Designing a nanobody against a PqqD family protein

This site on the PqqD family protein of Carnobacterium maltaromaticum poses a mixed chemical problem. Greasy side chains lie beside glutamates and asparagines, so a binder must cover nonpolar surface without stranding polar groups away from water.

Target sequence: MDKKLFYIEGKKRLTLLREQNFYICFDPIKLEYFHINVTGAYILYLVSKKCKLDTIVNIFIDEYKIEKNECREIVLSFLDNFPLKNIIYHNLIDNDIYLELPPFK

Starting nanobody: QWQLVESGGGLVQAGGSLRLSCTASGFSIRFFDSGWYRQTAGNEREWVAFISTSGSTNYADSVKGRFTISRDNAKNTVYLQMNSLKPEDTAVYYCATSHELFDFPLSWGQGTPVTVSS

A model of the two together, with the target as the first chain:
Amino acid sequence: MDKKLFYIEGKKRLTLLREQNFYICFDPIKLEYFHINVTGAYILYLVSKKCKLDTIVNIFIDEYKIEKNECREIVLSFLDNFPLKNIIYHNLIDNDIYLELPPFK
Amino acid sequence: QWQLVESGGGLVQAGGSLRLSCTASGFSIRFFDSGWYRQTAGNEREWVAFISTSGSTNYADSVKGRFTISRDNAKNTVYLQMNSLKPEDTAVYYCATSHELFDFPLSWGQGTPVTVSS
Repeated sequence: MDKKLFYIEGKKRLTLLREQNFYICFDPIKLEYFHINVTGAYILYLVSKKCKLDTIVNIFIDEYKIEKNECREIVLSFLDNFPLKNIIYHNLIDNDIYLELPPFK
Repeated sequence: QWQLVESGGGLVQAGGSLRLSCTASGFSIRFFDSGWYRQTAGNEREWVAFISTSGSTNYADSVKGRFTISRDNAKNTVYLQMNSLKPEDTAVYYCATSHELFDFPLSWGQGTPVTVSS
């Protein structure tokens, strides 16, 4: 993925800016930056494009040559443990991804 | 429900042994690397042990020779065998899963407390 800058639009905007081989993610609540690697940013980019889970999984199978069930579990595990998952909660509902995750706390 | 649940913690005398278990539900540990971490009050979590999907292991210097990590994919469980326990091993022990494609752990357990008395 070579996207320089993208957003996930919701009640608050999550901003991701590419720096070399990682992304800077702006936390709109704490007003802080943190780093995420290109793999994590790629999942977030596909969420921003309203991709369904199966679409994200199929893209990861093709990109990383990983078995389908493994791809599905790593994508869902990433989203479940993403520090700002509550900011993208509505996006995950709209994409029918949230039903596949544990309830957010 | 997707979770990691640690068990096997408790109170033990110095020189004793404990076996910690970490059981995943809702997902398969066979796809993930796994590790154990520990935390004392007021401090950051300290890495203790690692096991890859292929079974390769690594340990923090403070536990080498005393602790052994293992996995059982059929039981969806990761273990930490702790021998020759010392008072400084007292902590809350956490298991976590990770994957080489990402730069942070993908799942954490709730922790199991271990107290080693002198």

All structures and binding effects here come from computation, not measurement. Numbering is sequential along each chain, not by an antibody scheme, and residues are the binder's unless assigned to the target. Each trial modifies the parent, the best design so far.

Trial 1. Problem: Phe31 in CDR1 rests on target Asn69, Glu70 and Glu73, while Glu100 in CDR3 has no steady contact. Would Phe31 to Tyr with Glu100 to Arg make a stronger or weaker candidate? Solution: Stronger, by prediction, and this becomes the parent. Tyr31 keeps those neighbours and Arg100 grazes target Tyr64 and Ile66, though binder Phe104 leaves target Phe78. The charge reversal may suit this acidic surface, but neither replacement is tested alone.

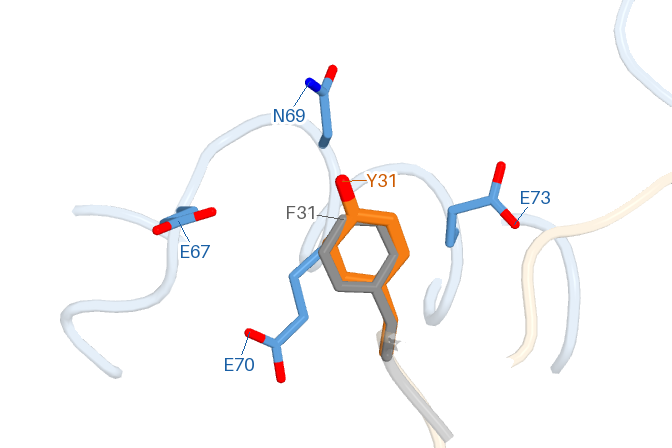
Phe31 to Tyr, with the old side chain gray, the new one orange, and target Glu67, Asn69, Glu70 and Glu73 blue. In every panel, a dashed line is a polar contact in that particular model; only those that persist from model to model count as bonds in the text.

Trial 2. Problem: In CDR1, Phe27 brushes target Glu73, and Phe32 covers target Glu73, Ile74 and Ser77. Do Phe27 to Leu and Phe32 to Lys cost any binding? Solution: Yes, predicted binding falls sharply. No reliable complex emerges, perhaps because lysine cannot replace a flat ring against the helix.

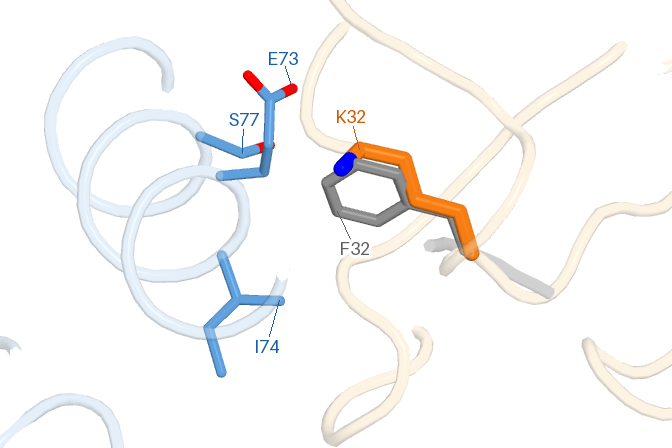
Phe32 to Lys, overlaid on the parent's pose, with target Glu73, Ile74 and Ser77.

Trial 3. Problem: Phe32 covers that same helix, while in CDR3 Phe104 meets target Asn37 and Ser107 grazes target Asn81. Would Phe32 to Glu, Phe104 to Met and Ser107 to Thr make binding worse or better? Solution: Far worse, in the model. The nanobody cannot be placed with confidence, and repulsion between its Glu32 and target Glu73 is one plausible cause.

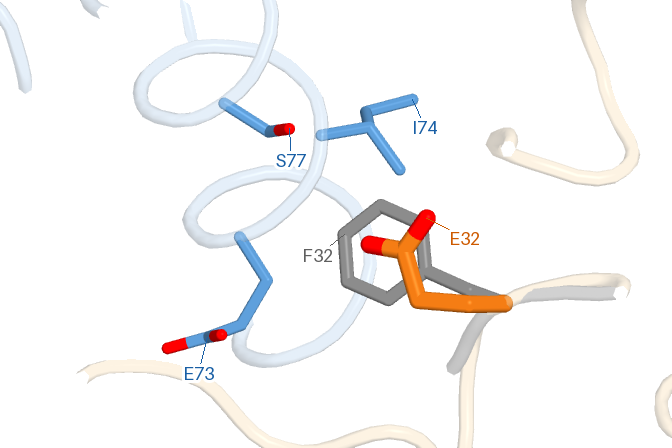
Phe32 to Glu, overlaid on the parent's pose, with target Glu73, Ile74 and Ser77.

Trial 4. Problem: Phe102 in CDR3 lies against target Thr39, Ile74 and Phe78, and Ser107 skims target Asn81. How would binding shift with Phe102 to Met and Ser107 to His? Solution: It is not expected to shift, so the parent stays. Met102 keeps target Thr39 and Phe78, and His107 hydrogen-bonds to target Ser77. Losses, including Ser28's backbone bond to target Glu73, may offset the gains.

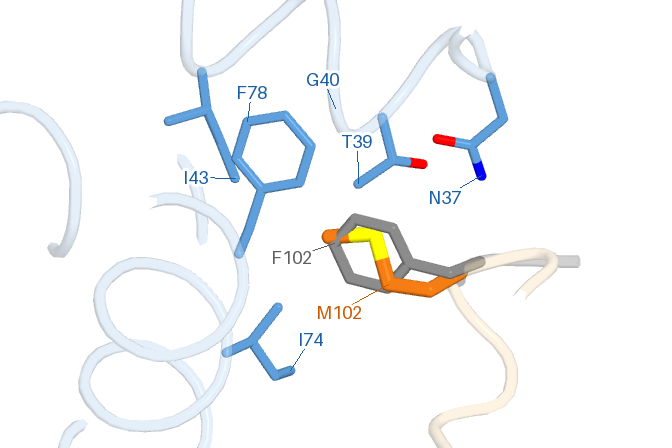
Phe102 to Met among target Thr39, Ile74 and Phe78.

Trial 5. Problem: In CDR1, Ser28 makes a backbone hydrogen bond to target Glu73, and Ile29 has no steady contact. Would Ser28 to Asn with Ile29 to Leu bind more strongly or weakly? Solution: More strongly, the model suggests, and both are carried forward. Their contacts are unchanged, while framework Trp2 gains target Asp80. The loop may settle differently, but the contacts explain little.

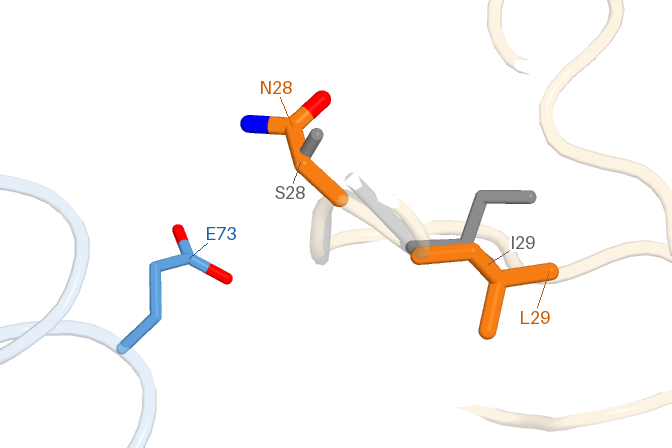
Ser28 to Asn and Ile29 to Leu near target Glu73.

Trial 6. Problem: Asn28 holds that backbone bond, and Ser52 in CDR2 has no stable target partner. Do Asn28 to Thr and Ser52 to Thr cost anything? Solution: No, predicted binding holds, and the parent is retained. Thr28 adds a second hydrogen bond to target Glu73 and Ser107 bonds to target Ser77 and Asn81, while Trp2 loses target Asp80. The new bonds may merely replace bonds to water.

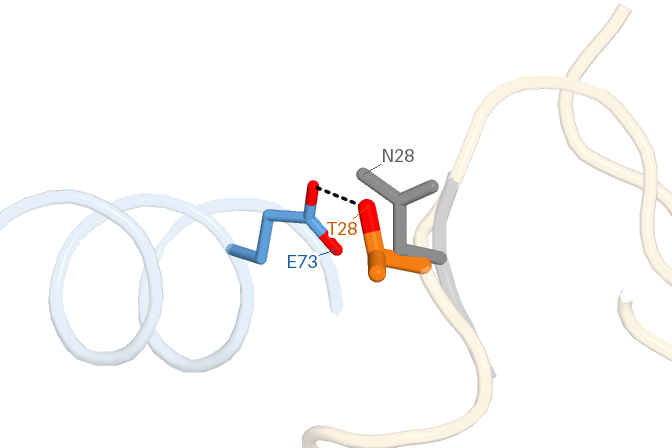
Asn28 to Thr beside target Glu73.

Trial 7. Problem: Tyr31 lies over target Asn69, Glu70 and Glu73, and Asp103 in CDR3 touches target Asn37. Hypothetically, would Tyr31 to His and Asp103 to Ser make binding worse or better? Solution: Much worse, as computed, with no dependable pose. Both side chains shrink, which may leave the interface less well filled.

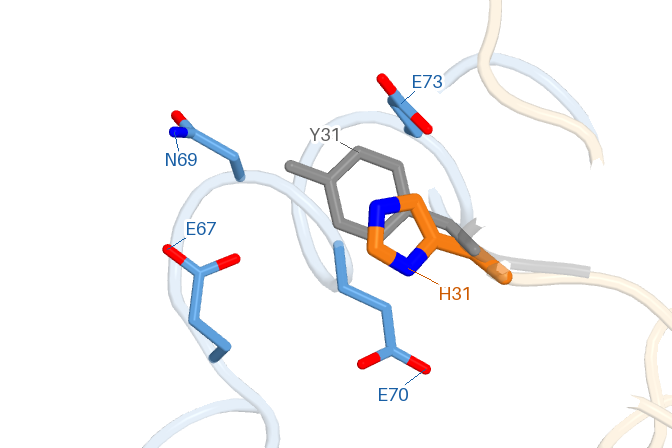
Tyr31 to His near target Glu67, Asn69, Glu70 and Glu73.

Trial 8. Problem: Ser34 in CDR1 lacks steady contact. Phe102 touches target Thr39, Ile43, Ile74 and Phe78, and Phe104 touches target Ile36, Asn37 and Phe78. How would binding shift with Ser34 to Val, Phe102 to Ile and Phe104 to Ile? Solution: It is predicted to strengthen, giving a new parent. Both isoleucines meet target Phe78, and Val34 stays off the interface. Tyr31 gains a hydrogen bond to target Glu67, and Asp103 one to the backbone of target Asn37. Although some contacts are lost, compact side chains may let these polar groups seat better.

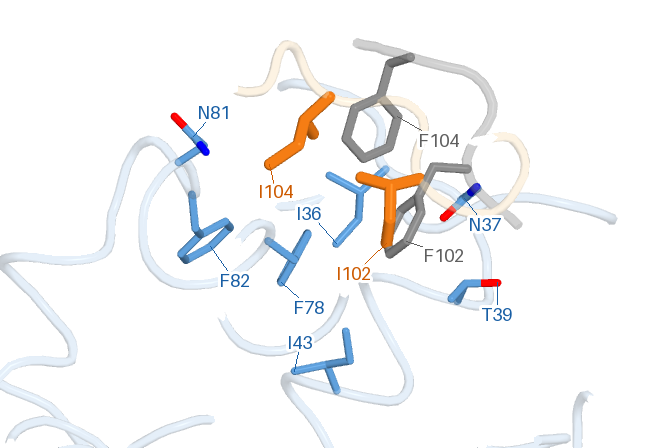
Phe102 to Ile and Phe104 to Ile around target Asn37, Thr39, Phe78 and Asn81.

Trial 9. Problem: Asn28 bonds to target Glu73. In CDR3, Leu101 touches target Tyr64 and makes backbone bonds to target Asn37 and Thr39, while Leu106 meets target Asn81. Do Asn28 to Met, Leu101 to Ile and Leu106 to Thr cost binding? Solution: Yes, heavily, by prediction. No trustworthy complex forms, possibly because branching next to the backbone distorts CDR3.

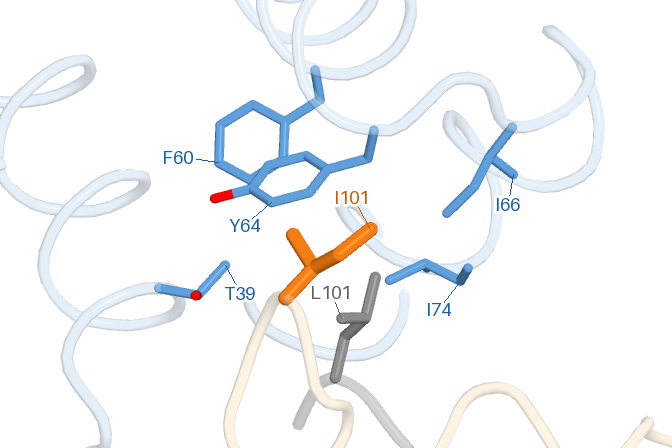
Leu101 to Ile near target Thr39, Tyr64 and Ile66.

Trial 10. Problem: Ile104 leans on target Phe78 and Asn81, and Pro105 grazes the latter. Would Ile104 to Met with Pro105 to Leu make a stronger or weaker candidate? Solution: Far weaker, as modelled. Met104 keeps only target Phe78, Leu105 has no steady partner, and Asp103 loses its bond to target Asn37. Proline's rigidity may have been shaping the loop.

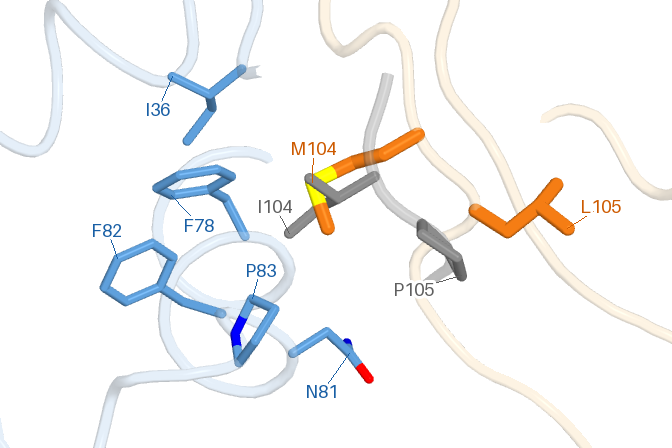
Ile104 to Met and Pro105 to Leu near target Phe78 and Asn81.

Trial 11. Problem: Phe32 covers target Glu73 and Ser77, while Phe27 and Ser107 skim target Glu73 and Asn81 respectively. Would Phe27 to Ser, Phe32 to Lys and Ser107 to Asn make binding worse or better? Solution: Far worse, by prediction, without a credible pose. As in trial 2, two CDR1 rings disappear, which may cost both packing and loop shape.

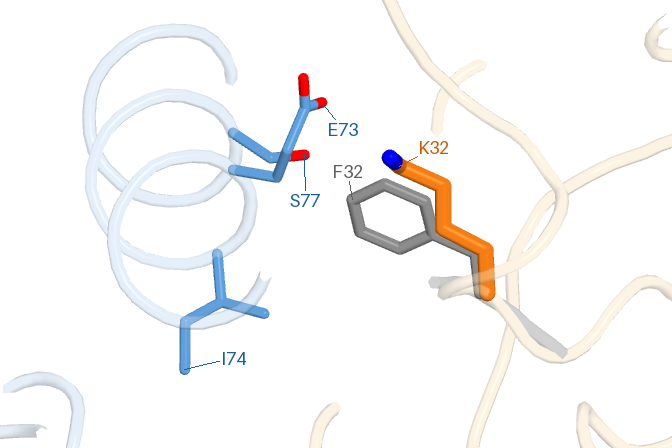
Phe32 to Lys, overlaid on the parent's pose, with target Glu73, Ile74 and Ser77.

Trial 12. Problem: Asn28 bonds to target Glu73, Leu101 engages target Asn37, Thr39 and Tyr64, and Ile104 meets target Phe78 and Asn81. How would binding shift with Asn28 to Ser, Leu101 to Val and Ile104 to Val? Solution: It is expected to weaken greatly. The pose is uncertain, and the valines may be too short to fill their sites.

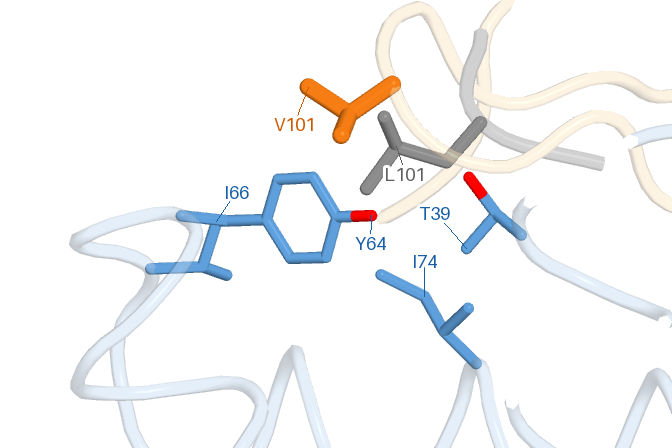
Leu101 to Val near target Thr39, Tyr64 and Ile66.

Trial 13. Problem: Tyr31 hydrogen-bonds to target Glu67, and Ile102 sits against target Thr39 and Phe78. Would Tyr31 to His with Ile102 to Tyr bind more strongly or weakly? Solution: Much more weakly, the model suggests, and no placement is convincing. Histidine may fall short of the glutamate, while tyrosine may bury a hydroxyl where Phe, Met and Ile are accepted.

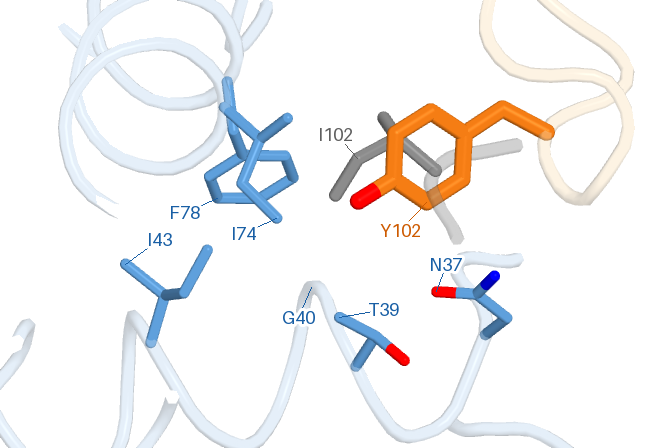
Ile102 to Tyr, overlaid on the parent's pose, with target Thr39, Ile43 and Phe78.

Trial 14. Problem: Phe32 rests on target Glu73 and Ser77, and Leu106 on target Asn81. Do Phe32 to Trp and Leu106 to Arg cost anything? Solution: Yes, predicted binding drops. Trp32 adds a hydrogen bond to target Glu73 and reaches target Ile74, but Arg106 finds no steady contact and Asp103 loses its bond to target Asn37. The CDR3 losses seem to outweigh the gains.

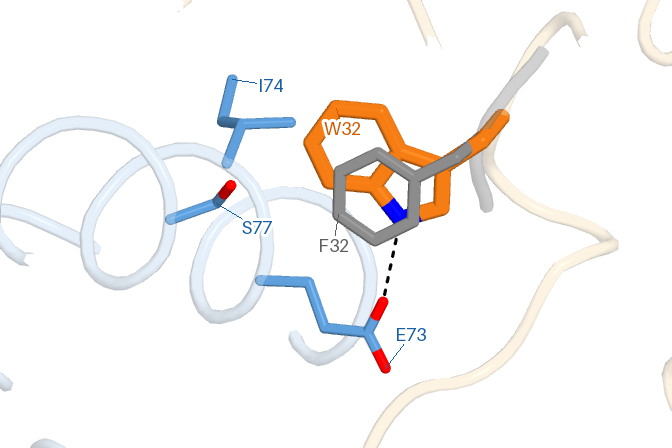
Phe32 to Trp against target Glu73, Ile74 and Ser77.

Trial 15. Problem: Asp103 touches target Ile36 and bonds to the backbone of target Asn37, while Ile104 meets target Phe78 and Asn81. Would Asp103 to Leu and Ile104 to Ala make binding worse or better? Solution: Much worse, as computed. Leu103 only grazes target Asn37, and Ala104 has no steady contact. Losing a hydrogen bond and nonpolar bulk together probably loosens the loop's hold.

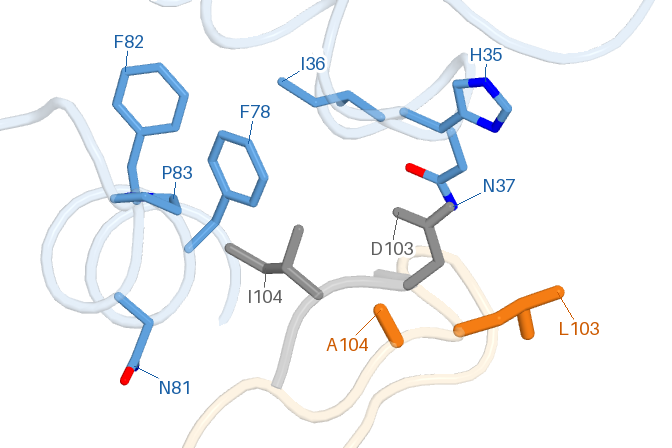
Asp103 to Leu and Ile104 to Ala near target Ile36, Asn37, Phe78 and Asn81.

Trial 16. Problem: Asp103 engages target Ile36 and Asn37, and Leu106 lies on target Asn81. How would binding shift with Asp103 to Thr and Leu106 to Ile? Solution: It is predicted to weaken sharply. Thr103 merely brushes target Asn37, Ile106 skims target Ser77 and Asn81, and Tyr31 loses its bond to target Glu67. Threonine, though polar, apparently cannot reproduce aspartate's geometry.

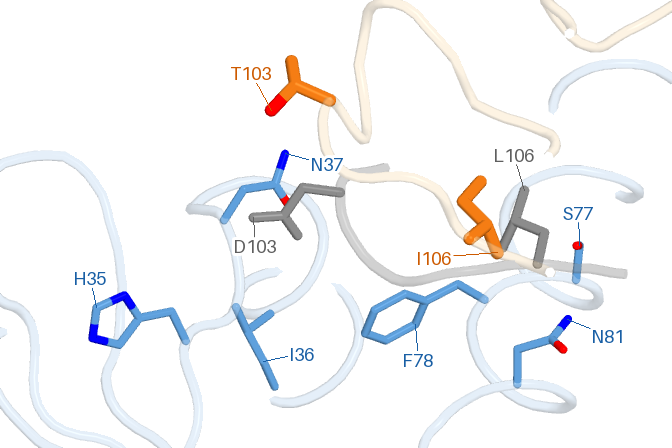
Asp103 to Thr and Leu106 to Ile near target Asn37, Ser77 and Asn81.

Trial 17. Problem: Leu101 engages target Asn37, Thr39 and Tyr64, and Pro105 just reaches target Asn81. Would Leu101 to Phe with Pro105 to Gly make a stronger or weaker candidate? Solution: Far weaker, by prediction, with no reliable pose. The ring may crowd its site, or glycine may slacken the loop.

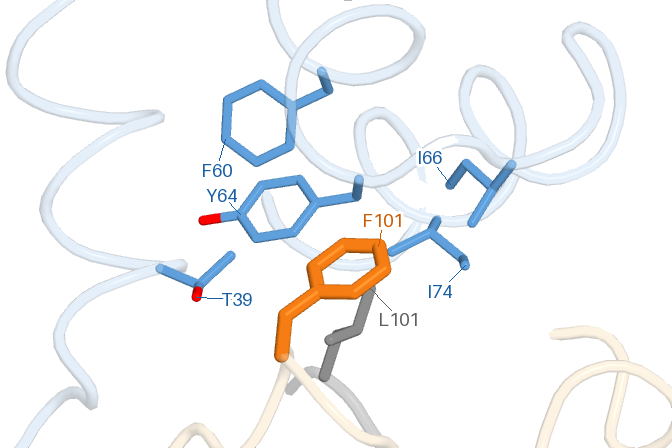
Leu101 to Phe near target Thr39, Phe60, Tyr64 and Ile66.

Trial 18. Problem: Phe27 brushes target Glu73, while His99 in CDR3 hydrogen-bonds to target Glu70 and touches target Ile74. Do Phe27 to His and His99 to Leu cost binding? Solution: Yes, the computed loss is large. The model finds no convincing complex, perhaps because leucine's side chain cannot bond to the glutamate.

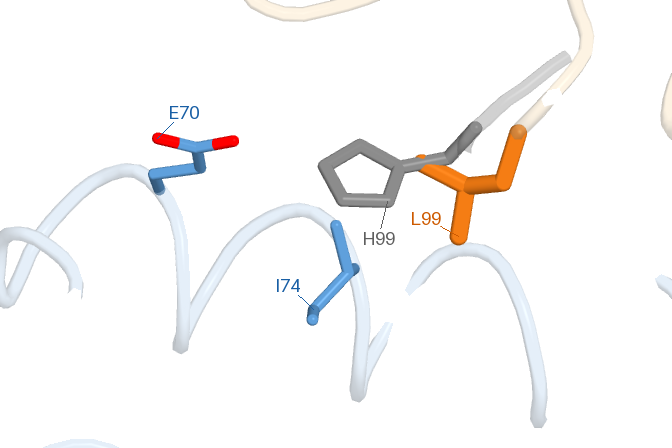
His99 to Leu, overlaid on the parent's pose, with target Glu70 and Ile74.

Trial 19. Problem: Backbone bonds link Asn28 to target Glu73, and Leu101 to target Asn37 and Thr39. Would Asn28 to Ser and Leu101 to Ile make binding worse or better? Solution: Far worse, as modelled. Ser28 keeps its bond and Ile101 touches target Tyr64 and Ile66, but binder Ile101 and Asp103 both lose their bonds to target Asn37. Isoleucine's branching may shift the loop, though it is not tested alone.

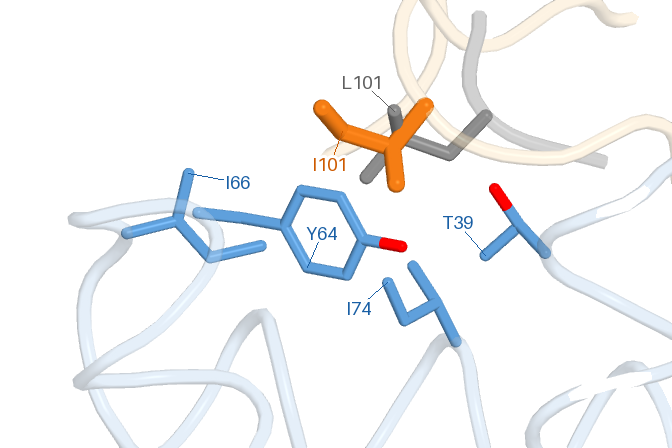
Leu101 to Ile beside target Thr39, Tyr64 and Ile66.

The best design comes from trial 8. It carries Ser28 to Asn, Ile29 to Leu, Phe31 to Tyr, Ser34 to Val, Glu100 to Arg, Phe102 to Ile and Phe104 to Ile. It is predicted to bind far better than the start, with a confidently modelled interface.

Final sequence: QWQLVESGGGLVQAGGSLRLSCTASGFNLRYFDVGWYRQTAGNEREWVAFISTSGSTNYADSVKGRFTISRDNAKNTVYLQMNSLKPEDTAVYYCATSHRLIDIPLSWGQGTPVTVSS

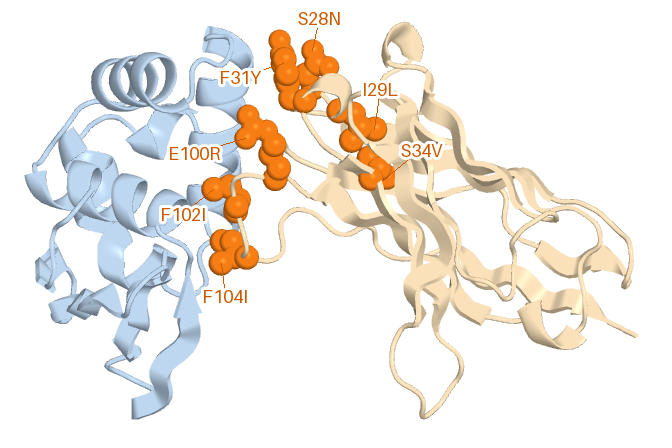
The final complex, with the target pale blue, the binder pale orange and the changed side chains as orange spheres.

The predictions favor aromatic Tyr31 and Phe32 along the target's acidic helix, with His99 bonding to target Glu70, the backbone at position 28 bonding to target Glu73, and framework Trp2 lying on target Leu76, Ser77 and Pro102. In CDR3 they favor leucine at 101 and aspartate at 103 to engage target Asn37, compact nonpolar side chains at 102 and 104 against target Phe78, and Pro105 and Leu106 near target Asn81.

Because the replacements come in groups, individual preferences remain inferences. The predictions disfavor variants with a charge at 32, histidine at 31, leucine at 99, tyrosine at 102, a shortened side chain at 104, or substitutes for Leu101, Asp103, Pro105 or Leu106. Extra contacts alone bring no assured predicted gain, especially when CDR3 gives up its hydrogen bonds to target Asn37.